# A nanobody against a mycobacterial DUF3558 protein

Our target was a DUF3558 domain-containing protein from Mycobacterium.

Target sequence: MATGKDPQQADCTWQNTATEESVSLTISNPGTALNNKLPAPSFPDTSRPGPDGMRYLGGGEVEFAAGNRVNTVQVAVLRLSPDDANAAAVKLAREIAPQVPR

Starting nanobody, numbered sequentially along the chain: DVQLVESGGGLVQAGGSLRLSCAASGFTFRIYKDYWGRQAPGKGREWVSGINSGDGYTAYASSVKGRFTISRDNAKNTLYLQMNNLKPEDTALYYCARKPPGESSHSDDEGMHWGQGTQVTVSS

A model of the two together, with the target as the first chain:
């Protein structure tokens, strides 16, 4: 559930409590990704470039710019291969990006 | 809850080696990003190395590249730093840190779980 009352950051997690597998979404504060571009990663940078200017952060987590904000999606599902988890995260990020408010 | 406990620090002569360990408690199937940092006396804290447990990517500060190796044993939930060819300028309190999922790659210390540190002293 989103809880970002002040500041406008929001975090939502959908979790299977029996398996602890989850899908998570984080929407950061406004203005964190100027011109809808992710800023340079902080050191140490263990990320990889992904499609649409996104970054793979590992563990099925993708970082993407939308609404001039830095946002993340993670697909933490044990039964998926790493490639499949990353692909699912990209698909979700693409679906979510047009809905992220400025 | 996650707790991080460093060990393996000590006194070593220049040119020597040490292996630091960081034991973590908590759920082991979650994917974390793990880091080593250090703070020398009278200086600010600096990041030394990081590892992405999911994809296995590593990163190193230029001052330690080729001499230090970060690794992780997922079964033991333990992070390691192998330090070779140690120099007096490597003297510092070494910390492990763990970044949970959902934290931005651009955040500084927000959301990090920290250990208490282990002292490494390299004599000339």
């Amino acid at each position: 559930m989103a809880t970002g009352k002040d500041p406008q950051q929001a975090d939502c997690t959908w979790q299977n409590t029996a398996t602890e597998e989850s899908v998570s979404l984080t929407i950061s504060n406004p203005g964190t990704a100027l011109n809808n571009k992710l800023p340079a990663p902080s050191f140490p940078d263990t990320s990889r470039p992904g499609p649409d200017g996104m970054r793979y952060l590992g563990g099925g987590e993708v970082e993407f710019a939308a609404g001039n904000r830095v946002n993340t999606v993670q697909v933490a599902v044990l039964r998926l291969s790493p490639d499949d988890a990353n692909a699912a995260a990209v698909k979700l990020a693409r679906e979510i990006a047009p809905q992220v408010p400025r | 809850d996650v707790q991080l406990v460093e060990s393996g620090g000590g006194l070593v002569q220049a040119g020597g080696s040490l292996r630091l360990s960081c034991a973590a408690s908590g759920f082991t199937f979650r994917i974390y990003k793990d880091y080593w940092g250090r703070q020398a006396p009278g200086k600010g804290r600096e990041w030394v190395s990081g590892i992405n447990s999911g994809d296995g990517y590593t990163a190193y500060a230029s001052s330690v590249k080729g001499r230090f190796t970060i690794s992780r044993d997922n079964a033991k939930n333990t992070l390691y730093l192998q330090m070779n060819n140690l120099k007096p300028e490597d003297t510092a309190l070494y910390y492990c840190a763990r970044k949970p999922p959902g934290e931005s790659s651009h955040s500084d210390d927000e959301g990090m779980h920290w250990g208490q540190g282990t002292q490494v002293t390299v004599s000339s």

All the structures and binding outcomes here were computed, and none was measured.

## CDR2, CDR3 and the target's T46 loop

We began with Y57T in the binder's CDR2. The starting design had no reliable docked position, so we could not say what the tyrosine touched. The mutation was predicted to be a wash. The threonine variant was just as hard to place, and the start remained the current lead.

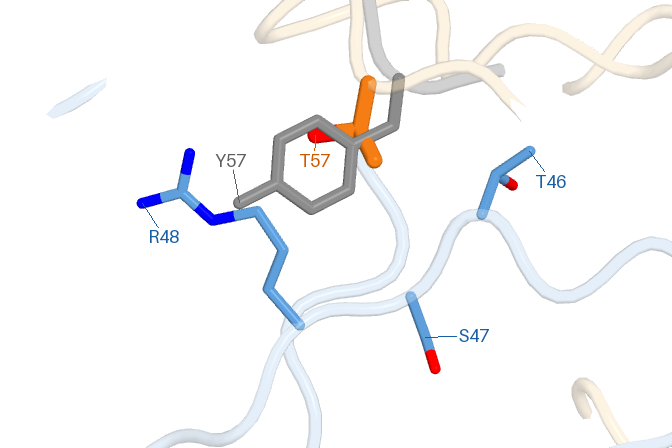
Binder mutation Y57T near target T46, S47 and R48, with the old side chain gray, the new one orange and target residues blue. Throughout, dashed lines are the polar contacts of just the one model drawn; only those that persist from model to model count as bonds in the text.

Next came S105Q in CDR3, replacing a serine whose partners were likewise unknown. Predicted affinity roughly matched that of the current lead. The longer polar side chain left the docking uncertain, and we kept the serine.

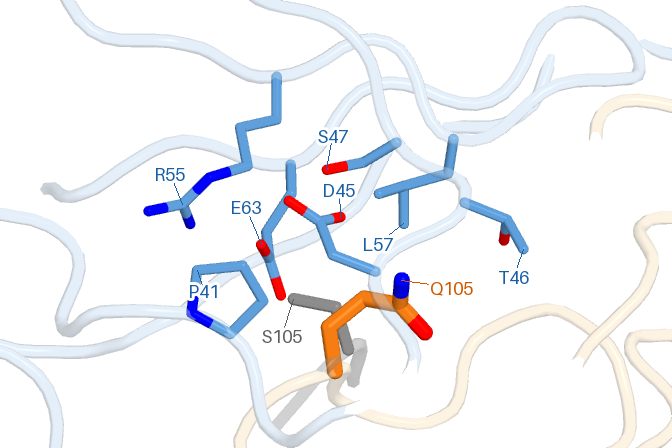
Binder mutation S105Q near target P41, R55, L57 and E63.

G50W and D55W in CDR2 then came together with S104K in CDR3, again with no dependable contacts for the old residues. Modelled binding deteriorated. All the replacements added bulk, but without a trustworthy complex we had no structural explanation, and the start stayed in place.

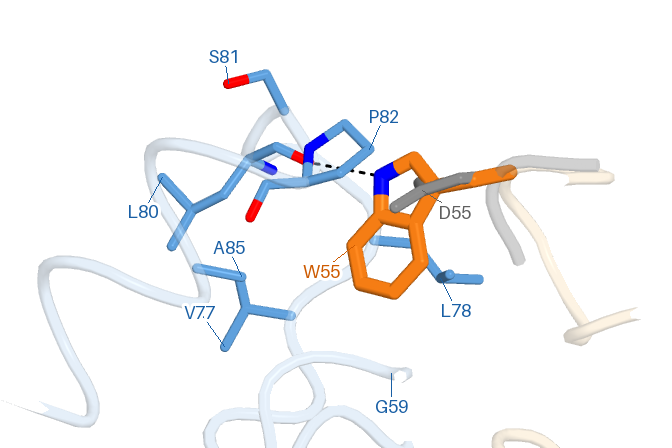
Binder mutation D55W near target G59, L78 and P82, with the old binder laid onto the new pose.

## CDR1, CDR3 and the strand carrying target E61

K33R exchanged one positive side chain for another in CDR1, where the lysine had no partners we could assign. In this variant, the predicted bond with the target was far stronger than in the current lead.

We now had a well-defined complex, in which binder R33 lay against target L57 and formed a salt bridge with target E61. Arginine reaches farther than lysine, and its flat guanidinium group can both pair with a carboxylate and rest against a nonpolar surface. That geometry probably mattered, since the charge was unchanged. K33R was carried forward.

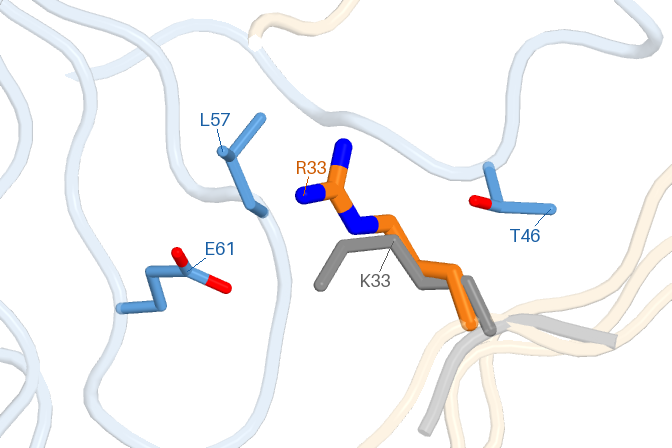
Binder mutation K33R near target T46, L57 and E61.

On that background came F29S and R30N in CDR1, with G102E in CDR3. Binder F29 had grazed target S22, S24 and Q74, while R30 had rested on target L78 and E20, forming a salt bridge with the latter. The backbone of binder G102 had hydrogen-bonded to target E61.

With these mutations in place, predicted binding was far weaker, and the nanobody no longer docked convincingly. Losing the salt bridge or bringing a negative charge toward target E61 could have contributed, but we could not separate those effects.

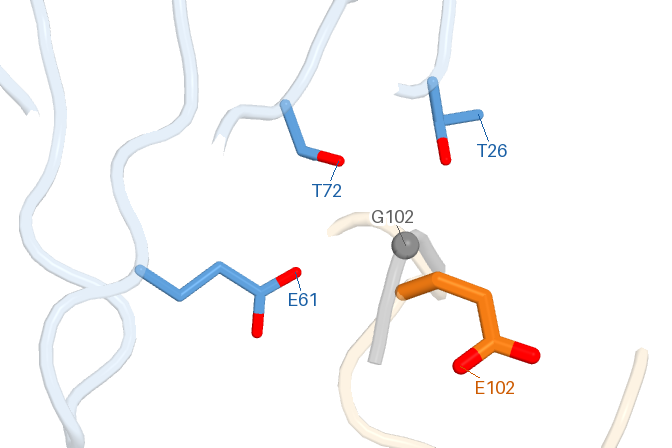
Binder mutation G102E near target T26, E61 and T72.

One position along CDR3, E103Y replaced a glutamate that only brushed target L57. By the predictions, this was likely an improvement.

The tyrosine also only brushed L57, so its own contacts did not explain the gain. Elsewhere, binder I31 settled against target G58 and Q74, and binder R30 gave up target L78 while gaining a hydrogen bond to target S24. Removing a negative charge near target E61 and E63 may have helped. The current lead now carried K33R and E103Y.

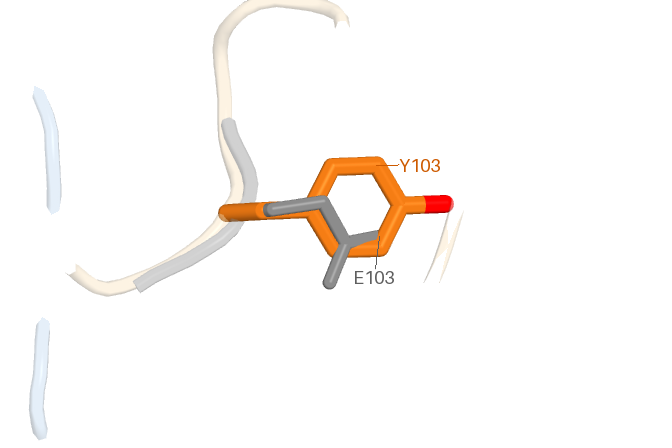
Binder mutation E103Y, with no target residue close enough to be drawn.

The next variant combined G54D and A59G in CDR2 with G102Y. Binder G54 had skimmed target G59 and P82, binder A59 had sat on target P44 and D45, and G102 had its backbone bond to target E61. Predicted affinity decreased sharply relative to the current lead.

The nanobody shifted on the target. Its D54 met target G58 and bonded to the G59 backbone, Y102 leaned on target S24, and the glycine at binder position 59 kept only glancing contact. Binder R30 and I31 lost the contacts they had just gained. New contacts may have come at the price of a poorer overall fit.

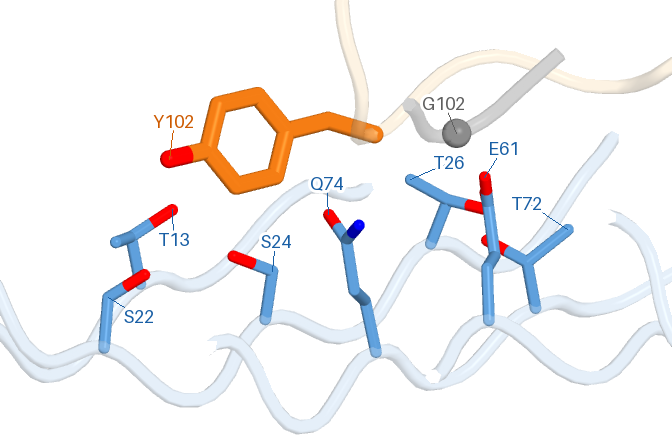
Binder mutation G102Y near target S24, T26, E61 and Q74.

S107I changed a CDR3 serine that made only faint contact with target S42. Computed binding deteriorated. The isoleucine came no closer to engaging S42, while binder H106 lost its hydrogen bond to the target A40 backbone and binder I31 left target G58. The branched, nonpolar side chain may have disturbed the loop without finding a surface to cover.

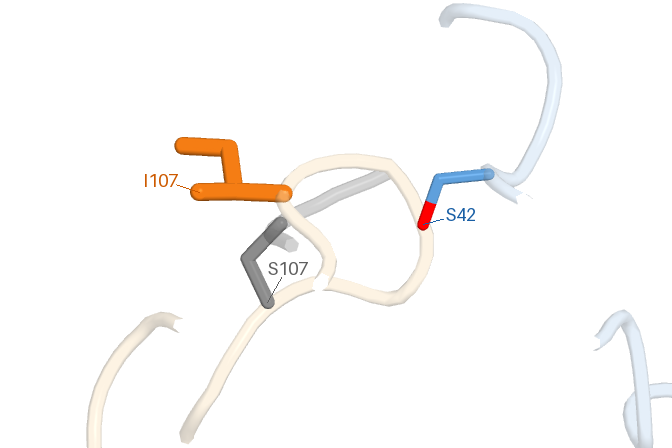
Binder mutation S107I beside target S42.

Then came G102K alone, at the glycine whose backbone bonded to target E61. In this variant, the modelled association was far weaker than in the current lead.

The lysine kept that backbone bond and added a hydrogen bond to target T13, and binder H106 gained bonds to target E63 and the P39 backbone. But in CDR1, R30, I31 and R33 lost contact with target S24, G58 and L57, respectively. Acidic, aromatic and basic replacements had now all appeared in much poorer variants, although only lysine was tested alone. That suggested a need for glycine's small size or backbone freedom.

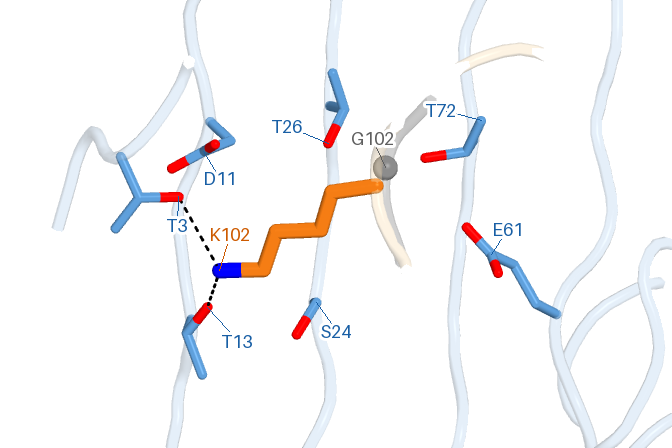
Binder mutation G102K near target D11, T13 and E61.

## The surface around target S42, L57 and E63

Still on the K33R and E103Y background, we had R30W, G54E and S105Y. Binder R30 had hydrogen-bonded to target S24 and Q74, and G54 had lightly touched target G59 and P82. Binder S105 had nestled against target P41, paired backbones with S42, and hydrogen-bonded to R55 and E63.

With these mutations in place, binding was predicted to be far weaker. No reliable complex emerged. Large side chains may have disrupted the polar contacts, though no single mutation could be blamed.

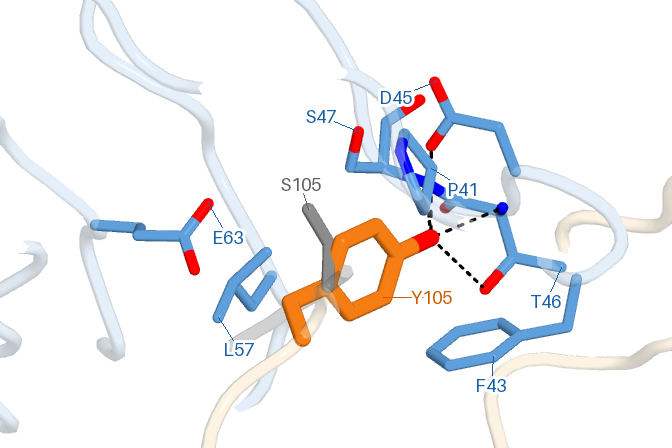
Binder mutation S105Y near target P41, F43, L57 and E63.

R33S, G54T and Y57T followed. Binder R33 had held target L57 and E61, G54 had only skirted the surface, and binder Y57 had lain across target T46, S47 and R48. The computation marked this as a likely major setback.

Binder S33 hydrogen-bonded to target T46, but the salt bridge was gone. Binder T54 engaged target G59, and T57 retained only target T46. Given the K33R result, losing the arginine was a plausible cause, although this variant did not isolate it.

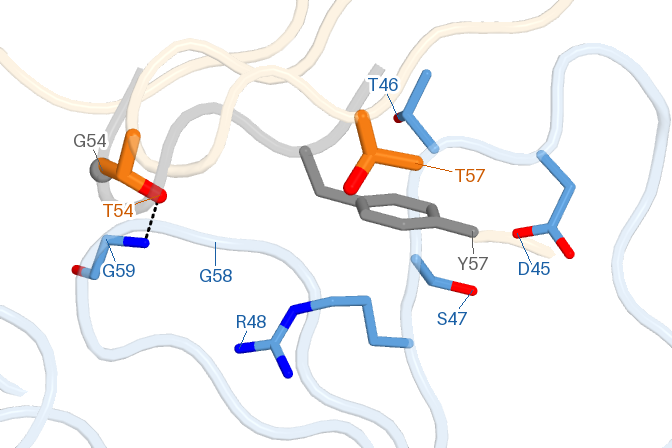
Binder mutations Y57T and G54T near target T46, S47, R48, G58 and G59.

Another variant combined F29M, D55K and S105I. In the current lead, binder F29 rested on target A76 and L78, while D55 touched target G58 and formed a salt bridge with R48. Binder S105 had its bonds to target S42, R55 and E63. Expected affinity fell steeply.

Binder M29 merely grazed target S24, and K55 found no lasting partner. Binder I105 kept the backbone pairing and lay against target P41 and L57, but lost the bonds to R55 and E63. Reversing a charge beside an arginine and removing a well-connected hydroxyl could both have been costly.

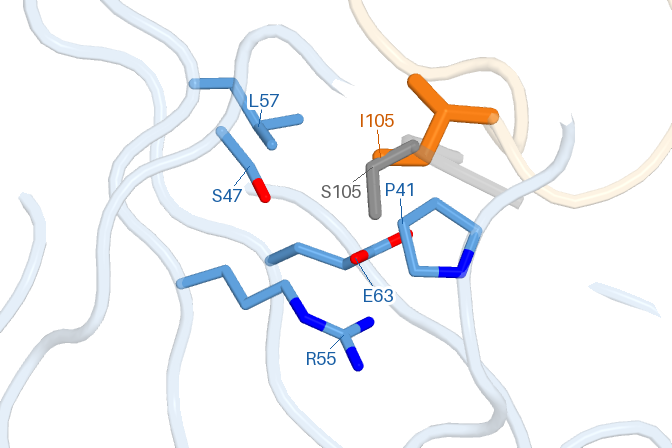
Binder mutation S105I near target P41, R55, L57 and E63.

We then saw S105Y by itself, replacing the serine that sat among target P41, S42, R55 and E63. Predicted binding deteriorated greatly.

The tyrosine kept the S42 backbone pairing and reached target T46, S47 and L57, while binder H106 took over bonding to target R55 and E63. Yet CDR1 lost contacts, including that of R33 with target L57. This polar site seemed to suit a small hydroxyl, with the larger ring probably displacing its neighbours. The earlier tie for S105Q fitted that reading, since the start had no defined interface to lose.

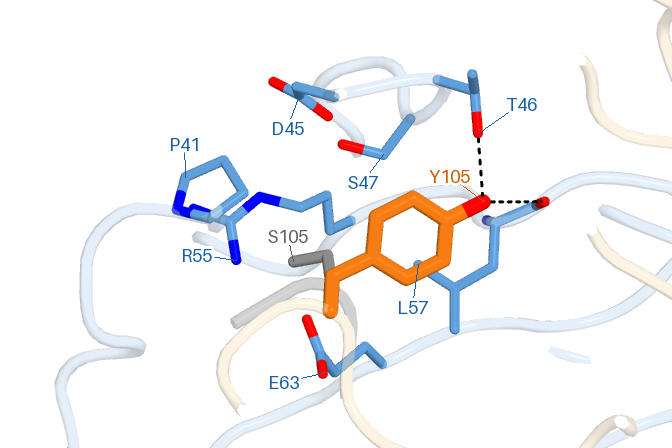
Binder mutation S105Y near target T46, S47, R55, L57 and E63.

## CDR1, CDR2 and the target's P44 to R48 stretch

F29Y, N52S and Y57E came next. Binder F29 had covered target A76 and L78. Binder N52 had bonded to the target T46 backbone and touched L57 and G58, and binder Y57 had spanned target T46 to R48. In this variant, the predicted bond with the target was stronger than in the current lead.

Binder E57 stayed against target T46 and R48 and added a salt bridge to R48. Binder S52 made only light contacts, and Y29 made none consistently. Binder S53 paired backbones with target G59, R30 returned to target L78, and I31 met target E61.

The new salt bridge was an attractive explanation, but the mutations were not tested separately. Notice also that CDR1 again lost its contacts with target S24, G58 and L57, so those losses alone could not explain the earlier setbacks. All three mutations joined the current lead.

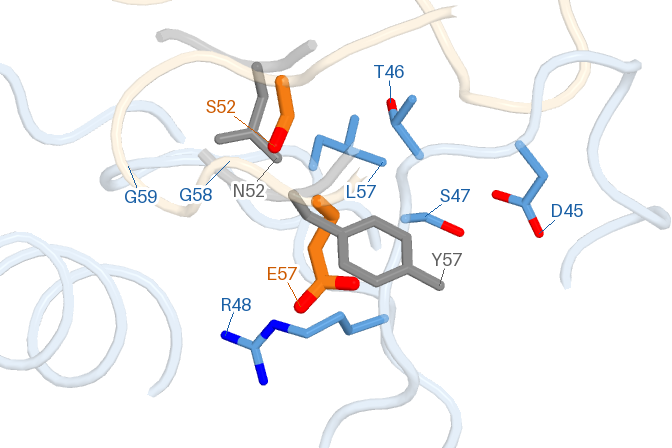
Binder mutations Y57E and N52S near target T46, R48, L57 and G58.

Y35N replaced a CDR1 tyrosine that lay against target P44. With asparagine in place, modelled binding was far weaker than for the current lead, and the docking became uncertain. Aromatic rings stack well on proline, and a short amide probably could not supply that surface, though the tyrosine may also have supported the binder's own loops.

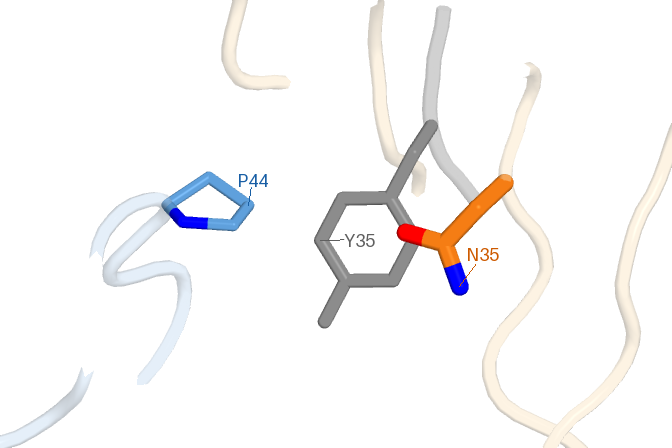
Binder mutation Y35N beside target P44.

Y35D was then combined with S52N and D55M. Binder Y35 had covered target P44, and S52 had brushed target T46, L57 and G58. Binder D55 had formed a salt bridge with target R48, touched G58, and hydrogen-bonded to N86 and the G59 backbone.

This was predicted to be a large setback, again with no dependable complex. Losing the ring fitted the Y35N result, and methionine could not have replaced the aspartate's charge, but each mutation's share remained unknown.

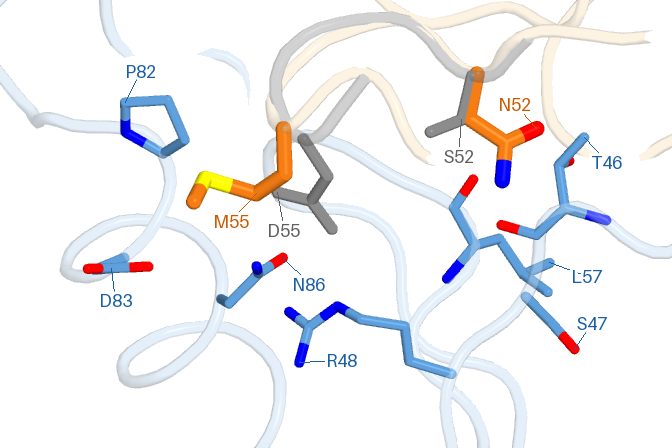
Binder mutations D55M and S52N near target T46, R48 and N86, with the variant laid onto the earlier design's pose.

## The interface as a whole

The best design overall carried F29Y, K33R, N52S, Y57E and E103Y, and its predicted binding was far better than that of the start.

Final sequence: DVQLVESGGGLVQAGGSLRLSCAASGFTYRIYRDYWGRQAPGKGREWVSGISSGDGETAYASSVKGRFTISRDNAKNTLYLQMNNLKPEDTALYYCARKPPGYSSHSDDEGMHWGQGTQVTVSS

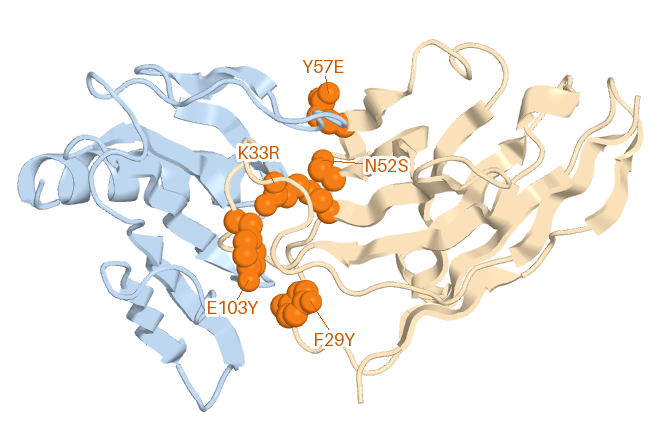
The whole final complex, with the target pale blue, the binder pale orange and side chains that differ from the start as orange spheres.

So what did this target want? In CDR1, the predictions favored arginine at position 33 to pair with target E61, and tyrosine at 35 to cover target P44. Nonpolar contacts accompanied these, with binder I31 on target Q74 and A76, and the untested framework residue W47 on target F43 and P44. In CDR2, they favored acidic side chains at 55 and 57 facing target R48, although that evidence came from combined mutations.

In CDR3, the predictions favored glycine at 102, tyrosine over glutamate at 103, and a small serine at 105 bonding to target S42, R55 and E63. They disfavored bulk at binder positions 102 and 105, isoleucine at 107, and variants that gave up R33, Y35 or D55. Larger side chains often made new contacts, but the best predicted binding came from preserving the close fit of CDR3 and matching the target's charges around it.